The target is the outer-membrane lipoprotein carrier protein of Shewanella amazonensis.

Target sequence: DDAKELVSKLDVMQGIKANFSQKVTDQNGKLIQEGSGVIAMHQPDAFYWHLTAPDESLIVAKDNSVWVYNPFAEEVSILDMEDILKASPMALLVHRDEKRWNEYQIDRKGSCFDITPRQGVESAVDTVSVCFANNTLSDIRLTDAQGSTSHFSLSEQAAVTDADESLFQFQIPDGVSIDDQRRQ

Starting nanobody, numbered sequentially along the chain: QVQLVESGGGLVQAGGSLRLSCAASGFTFSRSPMGWYRQAPGKQRELVAAISSRGKPNYADFVEGRFTISRGNAKNTVYLQMNSLSVEDTAVYYCATELLTDGLFPQQYWGQGTQVTVSS

This is the structural model for those sequences.
């Protein structure tokens, strides 16, 4: 089925790093934001997302924790991965928990897979579309409940190497506020 | 659903003051940092001020002590008090936040904006 096919494509990649270009459009298709940065992910639980322009934002997930760093707010929030997995179909790209996959319907459309929450699953996102080209991840599109779409176009994709593992080891900067929301 | 609704914009003479408000819903406001951005015609959107979930403010250099960001967690509202306004402050002002409601990819959420026009 389409879900197993998507998992197979993600498993072949094992780990990917890439540059991204982001465009955000509103429900009428008007461009309201552009951005760029670096994304990396490595199964079974590592994710790195670094928006470097126009404003810096950094997300690192590893070992059941998610660090969210916003330098302009001078704050790091630390979240449980389990709480993130409950809220988002995007977690399926990294985490291989089969019970979470059952919360989403996955429909292949050409080179893309549409991931939508099943009835009764709460999500801030209406759909996620994950597209492949040249046997690697090429695009990610997210549409929220207000009709706004974030489109991430990937480039310079490469396999994650041992040297890249430091990307997934978040170091809390000196002087920031820490909001640790994890259940200890 | 995440919603951010700005209000308080308008026409003001140079040297005057305005107070902007942003009502937020659809997420845990008290745990989220918030920001005010602005965009003048022909310019890119730029950060004006941010406030941490614990109420610590941060300001762009051009603010030069004239603006104050604050938050009222009981009312899920973030404020921007703007004093000593000049013509260069004319812009649409947007309230914004960044959330992980999609889990892996953070998404920025923006209000529709409120126009601030400063006449000389």
């Amino acid at each position: 089925d389409d879900a197993k096919e998507l998992v197979s494509k993600l498993d072949v990649m094992q780990g990917i790093k890439a540059n991204f270009s982001q465009k955000v459009t509103d429900q009428n298709g008007k461009l309201i934001q552009e951005g760029s940065g670096v994304i990396a992910m490595h199964q079974p639980d590592a994710f790195y997302w670094h928006l470097t322009a126009p404003d810096e934002s950094l997300i690192v997930a590893k070992d059941n924790s998610v660090w969210v760093y916003n330098p302009f707010a001078e704050e790091v929030s630390i979240l449980d991965m389990e709480d993130i997995l409950k809220a988002s179909p995007m977690a399926l790209l990294v985490h291989r928990d089969e019970k979470r996959w059952n919360e989403y319907q996955i429909d292949r459309k050409g080179s893309c897979f549409d991931i939508t929450p099943r009835q009764g699953v709460e999500s801030a996102v209406d759909t996620v579309s994950v597209c492949f080209a040249n046997n690697t991840l090429s695009d990610i599109r997210l549409t929220d409940a207000q009709g706004s779409t974030s489109h991430f176009s990937l480039s310079e994709q490469a396999a994650v190497t041992d040297a890249d593992e430091s990307l997934f080891q978040f170091q809390i900067p000196d002087g920031v506020s820490i909001d640790d929301q994890r259940r200890q | 659903q995440v919603q951010l609704v700005e209000s308080g914009g308008g026409l003001v003479q140079a040297g005057g003051s305005l107070r902007l408000s942003c009502a937020a819903s659809g997420f845990t406001f008290s745990r989220s940092p918030m920001g005010w951005y602005r965009q003048a015609p022909g310019k890119q959107r730029e950060l004006v001020a941010a406030i941490s979930s614990r109420g610590k403010p941060n300001y762009a250099d051009f603010v030069e002590g004239r603006f104050t960001i604050s938050r009222g967690n009981a009312k899920n509202t973030v404020y921007l008090q703007m004093n000593s306004l000049s013509v260069e402050d004319t812009a649409v002002y947007y309230c914004a936040t960044e959330l992980l409601t999609d889990g892996l990819f953070p998404q920025q959420y923006w209000g529709q904006g409120t126009q601030v026009t400063v006449s000389s």

Every structure and binding effect described here is predicted by computation, not measured.

## Variant 1: L104->F

L104, in the binder's CDR3, touches target F47, A91 and V94. With L104->F, the nanobody is predicted to bind better, and this becomes the working design. The ring keeps target F47 and A91 and adds the helical residues M81, I84, L85 and M90, so in this setting it probably fits the hydrophobic patch better than leucine.

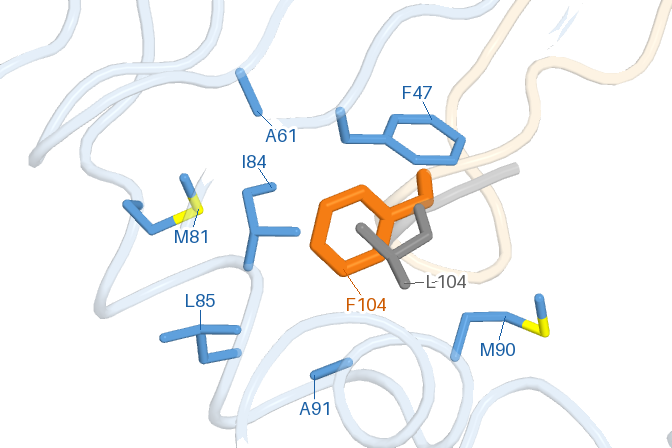
L104->F among target F47, M81, I84 and M90, with the old side chain gray, the new one orange and target residues blue. Here and below, any dashes link polar atoms that lie close in one sampled model; the description keeps to bonds found in a majority of the models.

## Variant 2: F104->G + F105->Y

Binder F104 fills that patch, while F105 lies against target I39, F47, W49, M90, L142 and F152. Mutating both leaves predicted binding about the same, and the working design stands. Glycine makes almost no contact, whereas tyrosine hydrogen-bonds to target S150. The contacts do not explain why losing the ring at 104 costs so little.

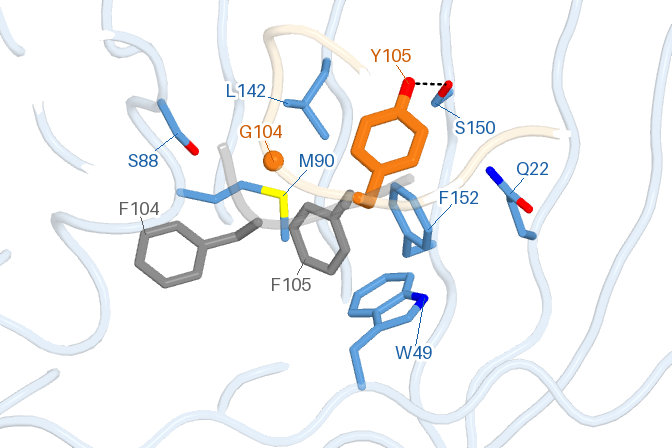
F104->G + F105->Y near target W49, S88, S150 and F152.

## Variant 3: F105->Y

Here binder F105 gains a hydroxyl within its hydrophobic cluster while F104 stays. The mutation is expected to make little difference and is not kept. Tyrosine again bonds to target S150 but gives up I39, F47 and M90, plausibly an even trade. It therefore seems unlikely to have masked a large penalty from glycine in variant 2.

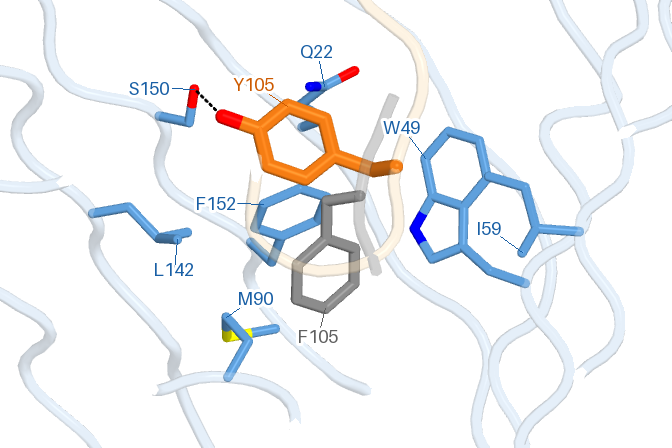
F105->Y beside target W49, L142, S150 and F152.

## Variant 4: Q108->L

Binder Q108, late in CDR3, rests against target Q33. Leucine here is expected to hurt, so glutamine stays. The new side chain contacts target F72 instead, and binder P33 loses target N70 and F72. A nonpolar residue may be drawn toward the aromatic ring at the expense of existing packing.

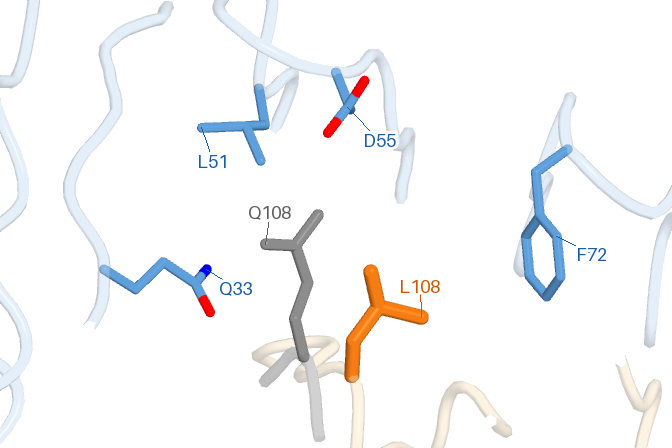
Q108->L with target Q33, D55 and F72.

## Variant 5: S53->N

In the binder's CDR2, S53 hydrogen-bonds to target E75 through both backbone and side chain. The asparagine variant is predicted to bind far more weakly and is dropped. It keeps the backbone bond, but its side chain bonds to target D179, and binder P33 loses target N70, F72 and A73. The longer residue probably shifts how the neighbouring loops sit.

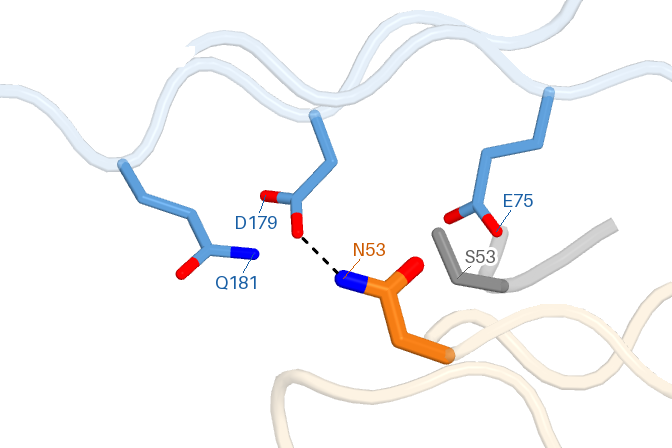
S53->N near target E75, D179 and Q181.

## Variant 6: S52->A + R54->K

Also in CDR2, binder S52 touches target E75 and hydrogen-bonds to S177, while binder R54 bonds to the backbone of target I178. The modelled interface improves with the pair, and both enter the working design. Alanine retains the E75 contact without the S177 bond; lysine keeps the I178 bond and adds contact with target D179. Lysine may sit more comfortably beside this acidic strand, but neither mutation is tested alone here.

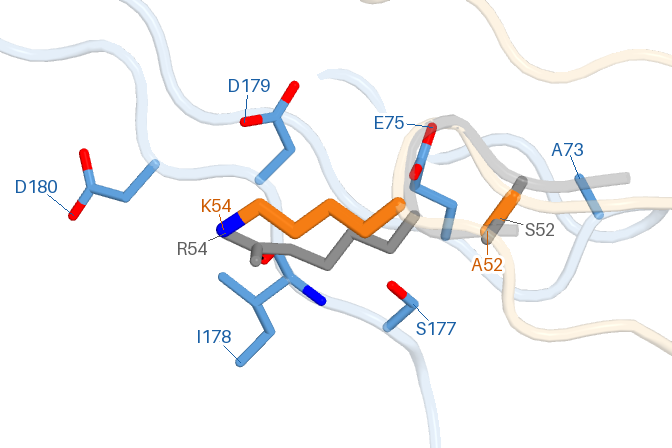
S52->A + R54->K alongside target E75, S177, I178 and D179.

## Variant 7: L100->I

Binder L100, in CDR3, leans on target I59 and V68. Isoleucine is predicted to bind about as well, and leucine is retained. Both isomers touch the same strand residues, suggesting that hydrophobic character matters more here than the position of the branch.

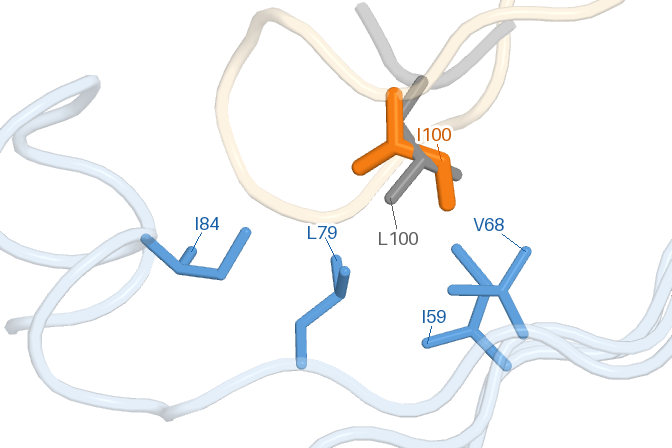
L100->I next to target I59 and V68.

## Variant 8: F105->I + P106->S

Binder F105 contacts target F47, W49, M90, L142 and F152, and its neighbour P106 contacts target W49, S57 and I59. The double mutant is predicted to bind more tightly and becomes the working design. Isoleucine keeps all of the ring's partners except M90, while serine exchanges proline's packing for a hydrogen bond to target S57. That bond or a freer backbone may help CDR3 settle, though the two mutations share the credit.

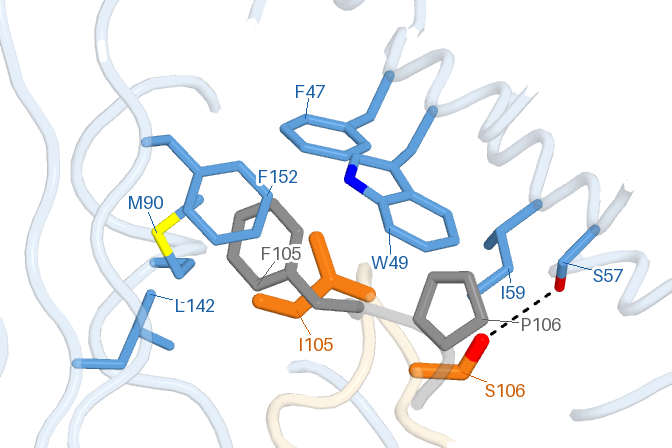
F105->I + P106->S among target F47, W49, S57 and F152.

## Variant 9: A50->V + S53->Y

In CDR2, binder A50 touches target F72 and A73, and binder S53 bonds to target E75. When both are enlarged, the modelled interface deteriorates sharply, and neither change is kept. Valine has alanine's partners, but tyrosine moves its side-chain bond to target D179, and binder P33 again loses target N70, F72 and A73. The resemblance to variant 5 points to bulk at 53, although valine may contribute.

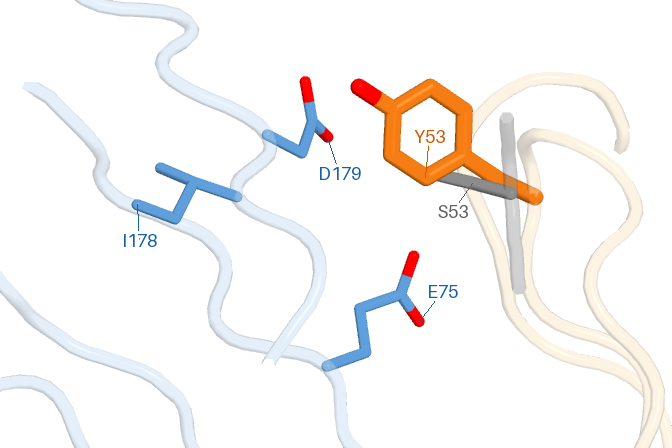
S53->Y with target E75, I178 and D179.

## Variant 10: P33->Y + D102->L

Binder P33, in CDR1, lies against target N70, F72 and A73. Binder D102, in CDR3, hydrogen-bonds to target S88 and the M90 backbone and touches L142. Together the mutations are expected to neither help nor hurt, and are set aside. Tyrosine bonds to target N70, while leucine meets V125 and L142 and holds S88 through its backbone. These gains may offset the loss of aspartate's bonds.

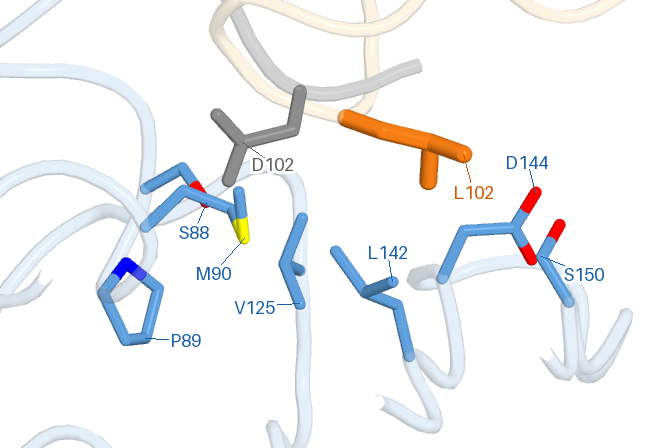
D102->L near target S88, M90, V125 and L142.

## Variant 11: R31->Y + E98->L

Binder R31, in CDR1, forms a salt bridge with target D179 and touches Q181; binder E98, in CDR3, hydrogen-bonds to target S57. This variant is predicted to bind worse and is discarded. Tyrosine still touches Q181 and leucine touches S57, but both polar interactions are gone. Either loss could be responsible.

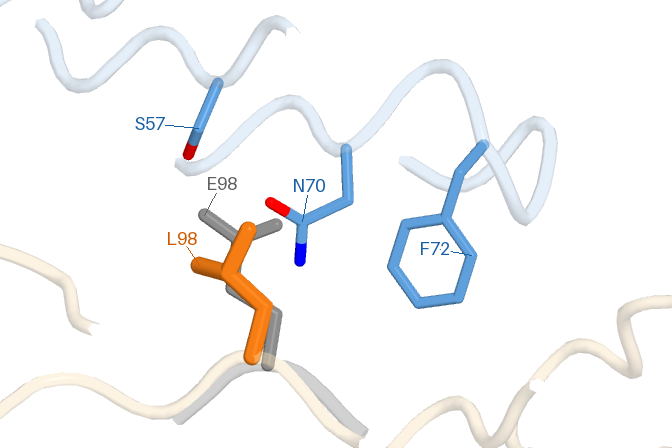
E98->L beside target S57, N70 and F72.

## Variant 12: K54->R

Binder K54 rests on target D179. Restoring arginine leaves the modelled interface about as good, so lysine remains. Arginine adds a salt bridge to D179 without evident benefit. Either basic residue seems to serve, which hints that S52->A mattered in variant 6.

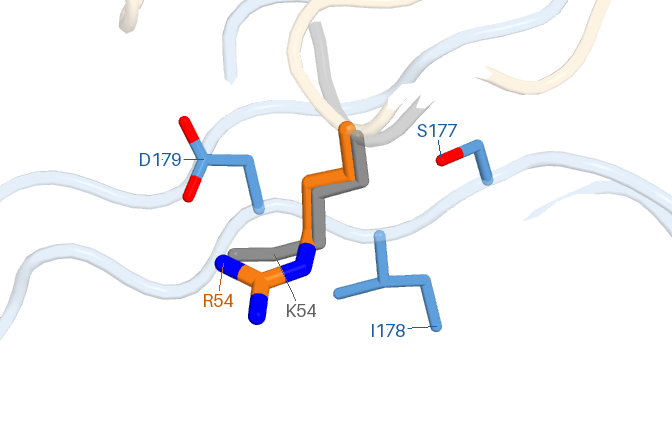
K54->R alongside target S177, I178 and D179.

## Variant 13: F104->L + I105->Y

Binder F104 now touches target F47, A61, M81, I84, M90 and A91, and binder I105 touches target F47, W49, L142 and F152. Predicted binding hardly changes with these mutations, and the working design is unaltered. Leucine contacts target F47, V66, I84 and L85, and tyrosine W49, L142, S150 and F152. This hydrophobic region apparently accepts more than one arrangement of side chains.

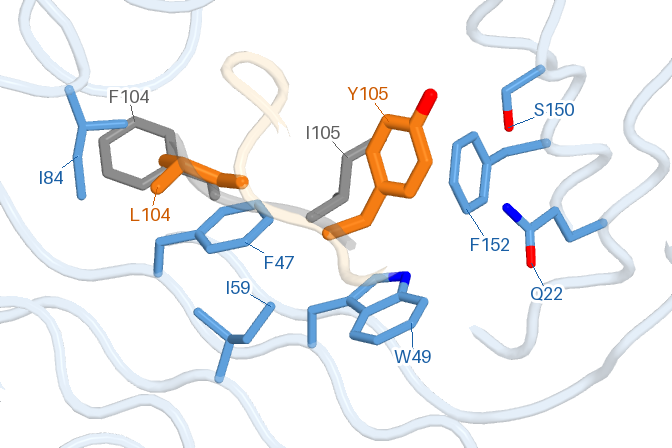
F104->L + I105->Y among target F47, W49, I84 and F152.

## Variant 14: R31->H + I51->L

Binder R31 pairs with target D179, whereas binder I51, in CDR2, only grazes target A73. The variant is predicted to bind about equally well and is not adopted. Histidine hydrogen-bonds to D179 and still touches target Q181, and leucine stays peripheral. A polar partner for D179 may be enough without a full salt bridge.

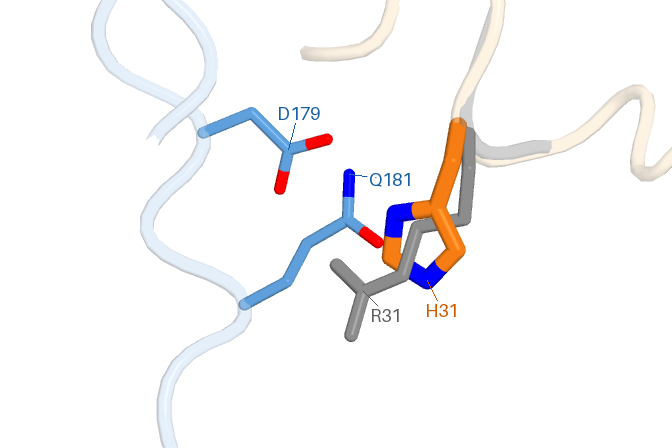
R31->H with target D179 and Q181.

## Variant 15: S106->L + Q107->R

In CDR3, binder S106 bonds to target S57 and binder Q107 touches target V24. Replacing both is expected to have little effect, and neither is carried forward. Leucine trades the bond for contact with target I59 and V68, while arginine keeps V24 and forms a salt bridge with target D144. A loss at one position could be cancelling a gain at the other.

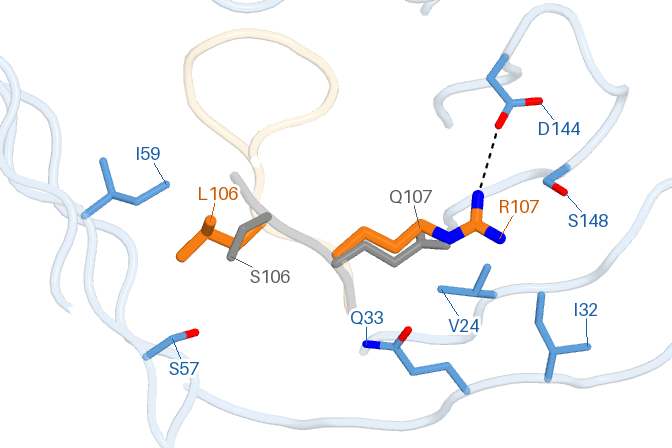
S106->L + Q107->R near target V24, S57, I59 and D144.

## Variant 16: F104->G + S106->I

These mutations remove the binder's ring from between target F47 and the helical patch and replace the serine bonded to target S57. The result is predicted to bind more weakly and is not kept. Glycine scarcely reaches the target, isoleucine contacts target W49, S57, I59 and V68, and binder E98 also loses its bond to S57. Since glycine is tolerated in variant 2, suspicion falls on position 106, though the surrounding sequence differs.

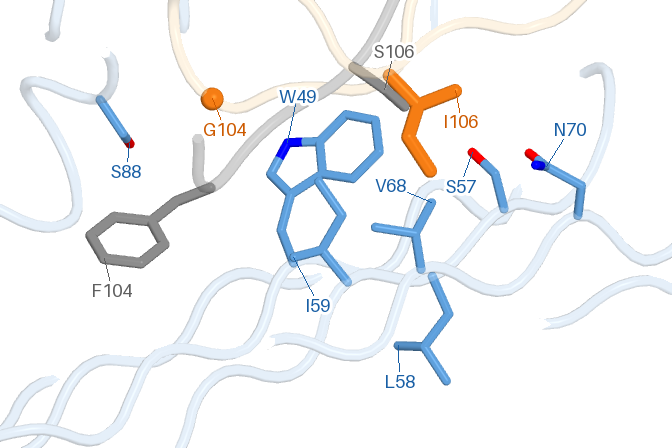
F104->G + S106->I with target W49, S57, I59 and S88.

## Variant 17: I105->M

Binder I105 sits among target F47, W49, L142 and F152. With methionine the modelled interface holds roughly steady, and isoleucine stays. The flexible chain keeps W49 and F152 and reaches target M90 in place of F47 and L142, probably an equivalent set of hydrophobic contacts.

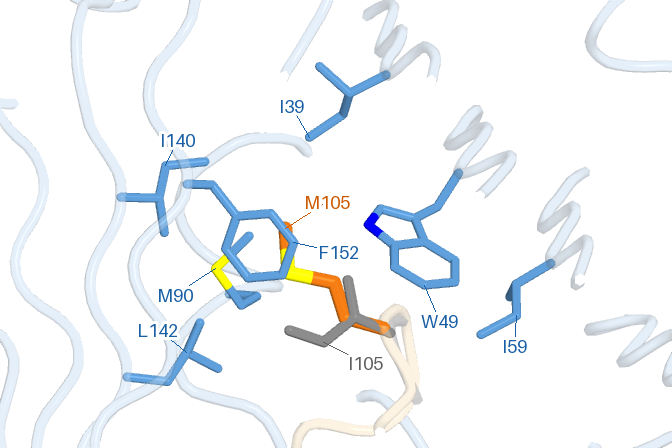
I105->M beside target W49, M90 and F152.

## Variant 18: S106->M

Binder S106, the hydrogen-bond partner of target S57, is mutated alone. Methionine is expected to hurt, so serine stays. It touches target W49, S57, I59 and V68, but the S57 bonds from binder positions 98 and 106 both disappear, as does the bond from binder D102 to target S88. The added packing apparently does not repay these losses.

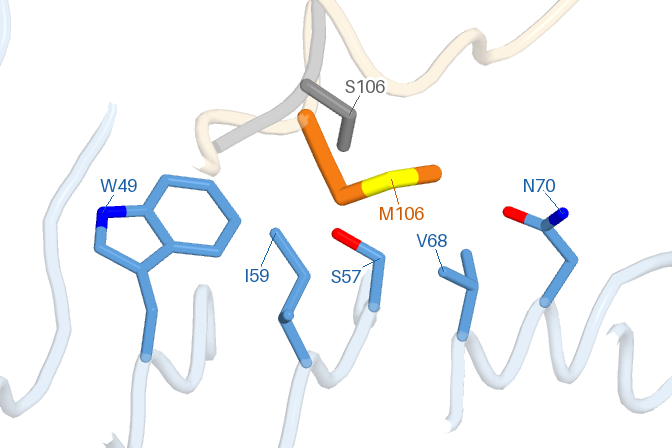
S106->M among target W49, S57, I59 and V68.

## The final design and what the predictions favor

The best design is variant 8, which carries S52->A + R54->K + L104->F + F105->I + P106->S. It is predicted to bind far better than the start, and its interface is modelled with confidence.

Final sequence: QVQLVESGGGLVQAGGSLRLSCAASGFTFSRSPMGWYRQAPGKQRELVAAIASKGKPNYADFVEGRFTISRGNAKNTVYLQMNSLSVEDTAVYYCATELLTDGFISQQYWGQGTQVTVSS

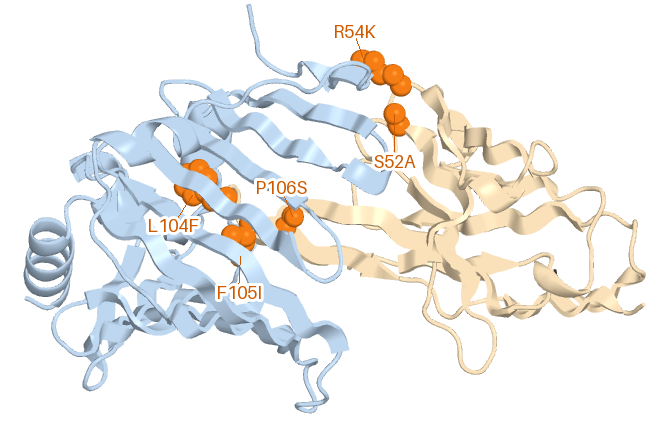
The final complex, with the target pale blue, the binder pale orange and side chains that differ from the start as orange spheres.

The predictions favor a CDR3 that brings hydrophobic side chains to target F47, W49, I59, L142 and F152. Binder position 100 accepts leucine or isoleucine, and 105 accepts aliphatic or aromatic residues. Phenylalanine outperforms leucine at 104 as a single mutation, although leucine and even glycine are tolerated beside Y105.

Around this core, they favor specific polar partners: binder S53 for target E75, binder E98 and S106 for target S57, and glutamine rather than leucine at binder 108. Near target D179, arginine or histidine serves at binder 31, and lysine or arginine at 54, alongside A52.

The main thing to avoid is a larger residue at binder 53, present in both of the steepest predicted losses. Bulky nonpolar residues at 106 are also risky, with only leucine paired with R107 breaking even, as is removing the polar interactions at 31 and 98 together.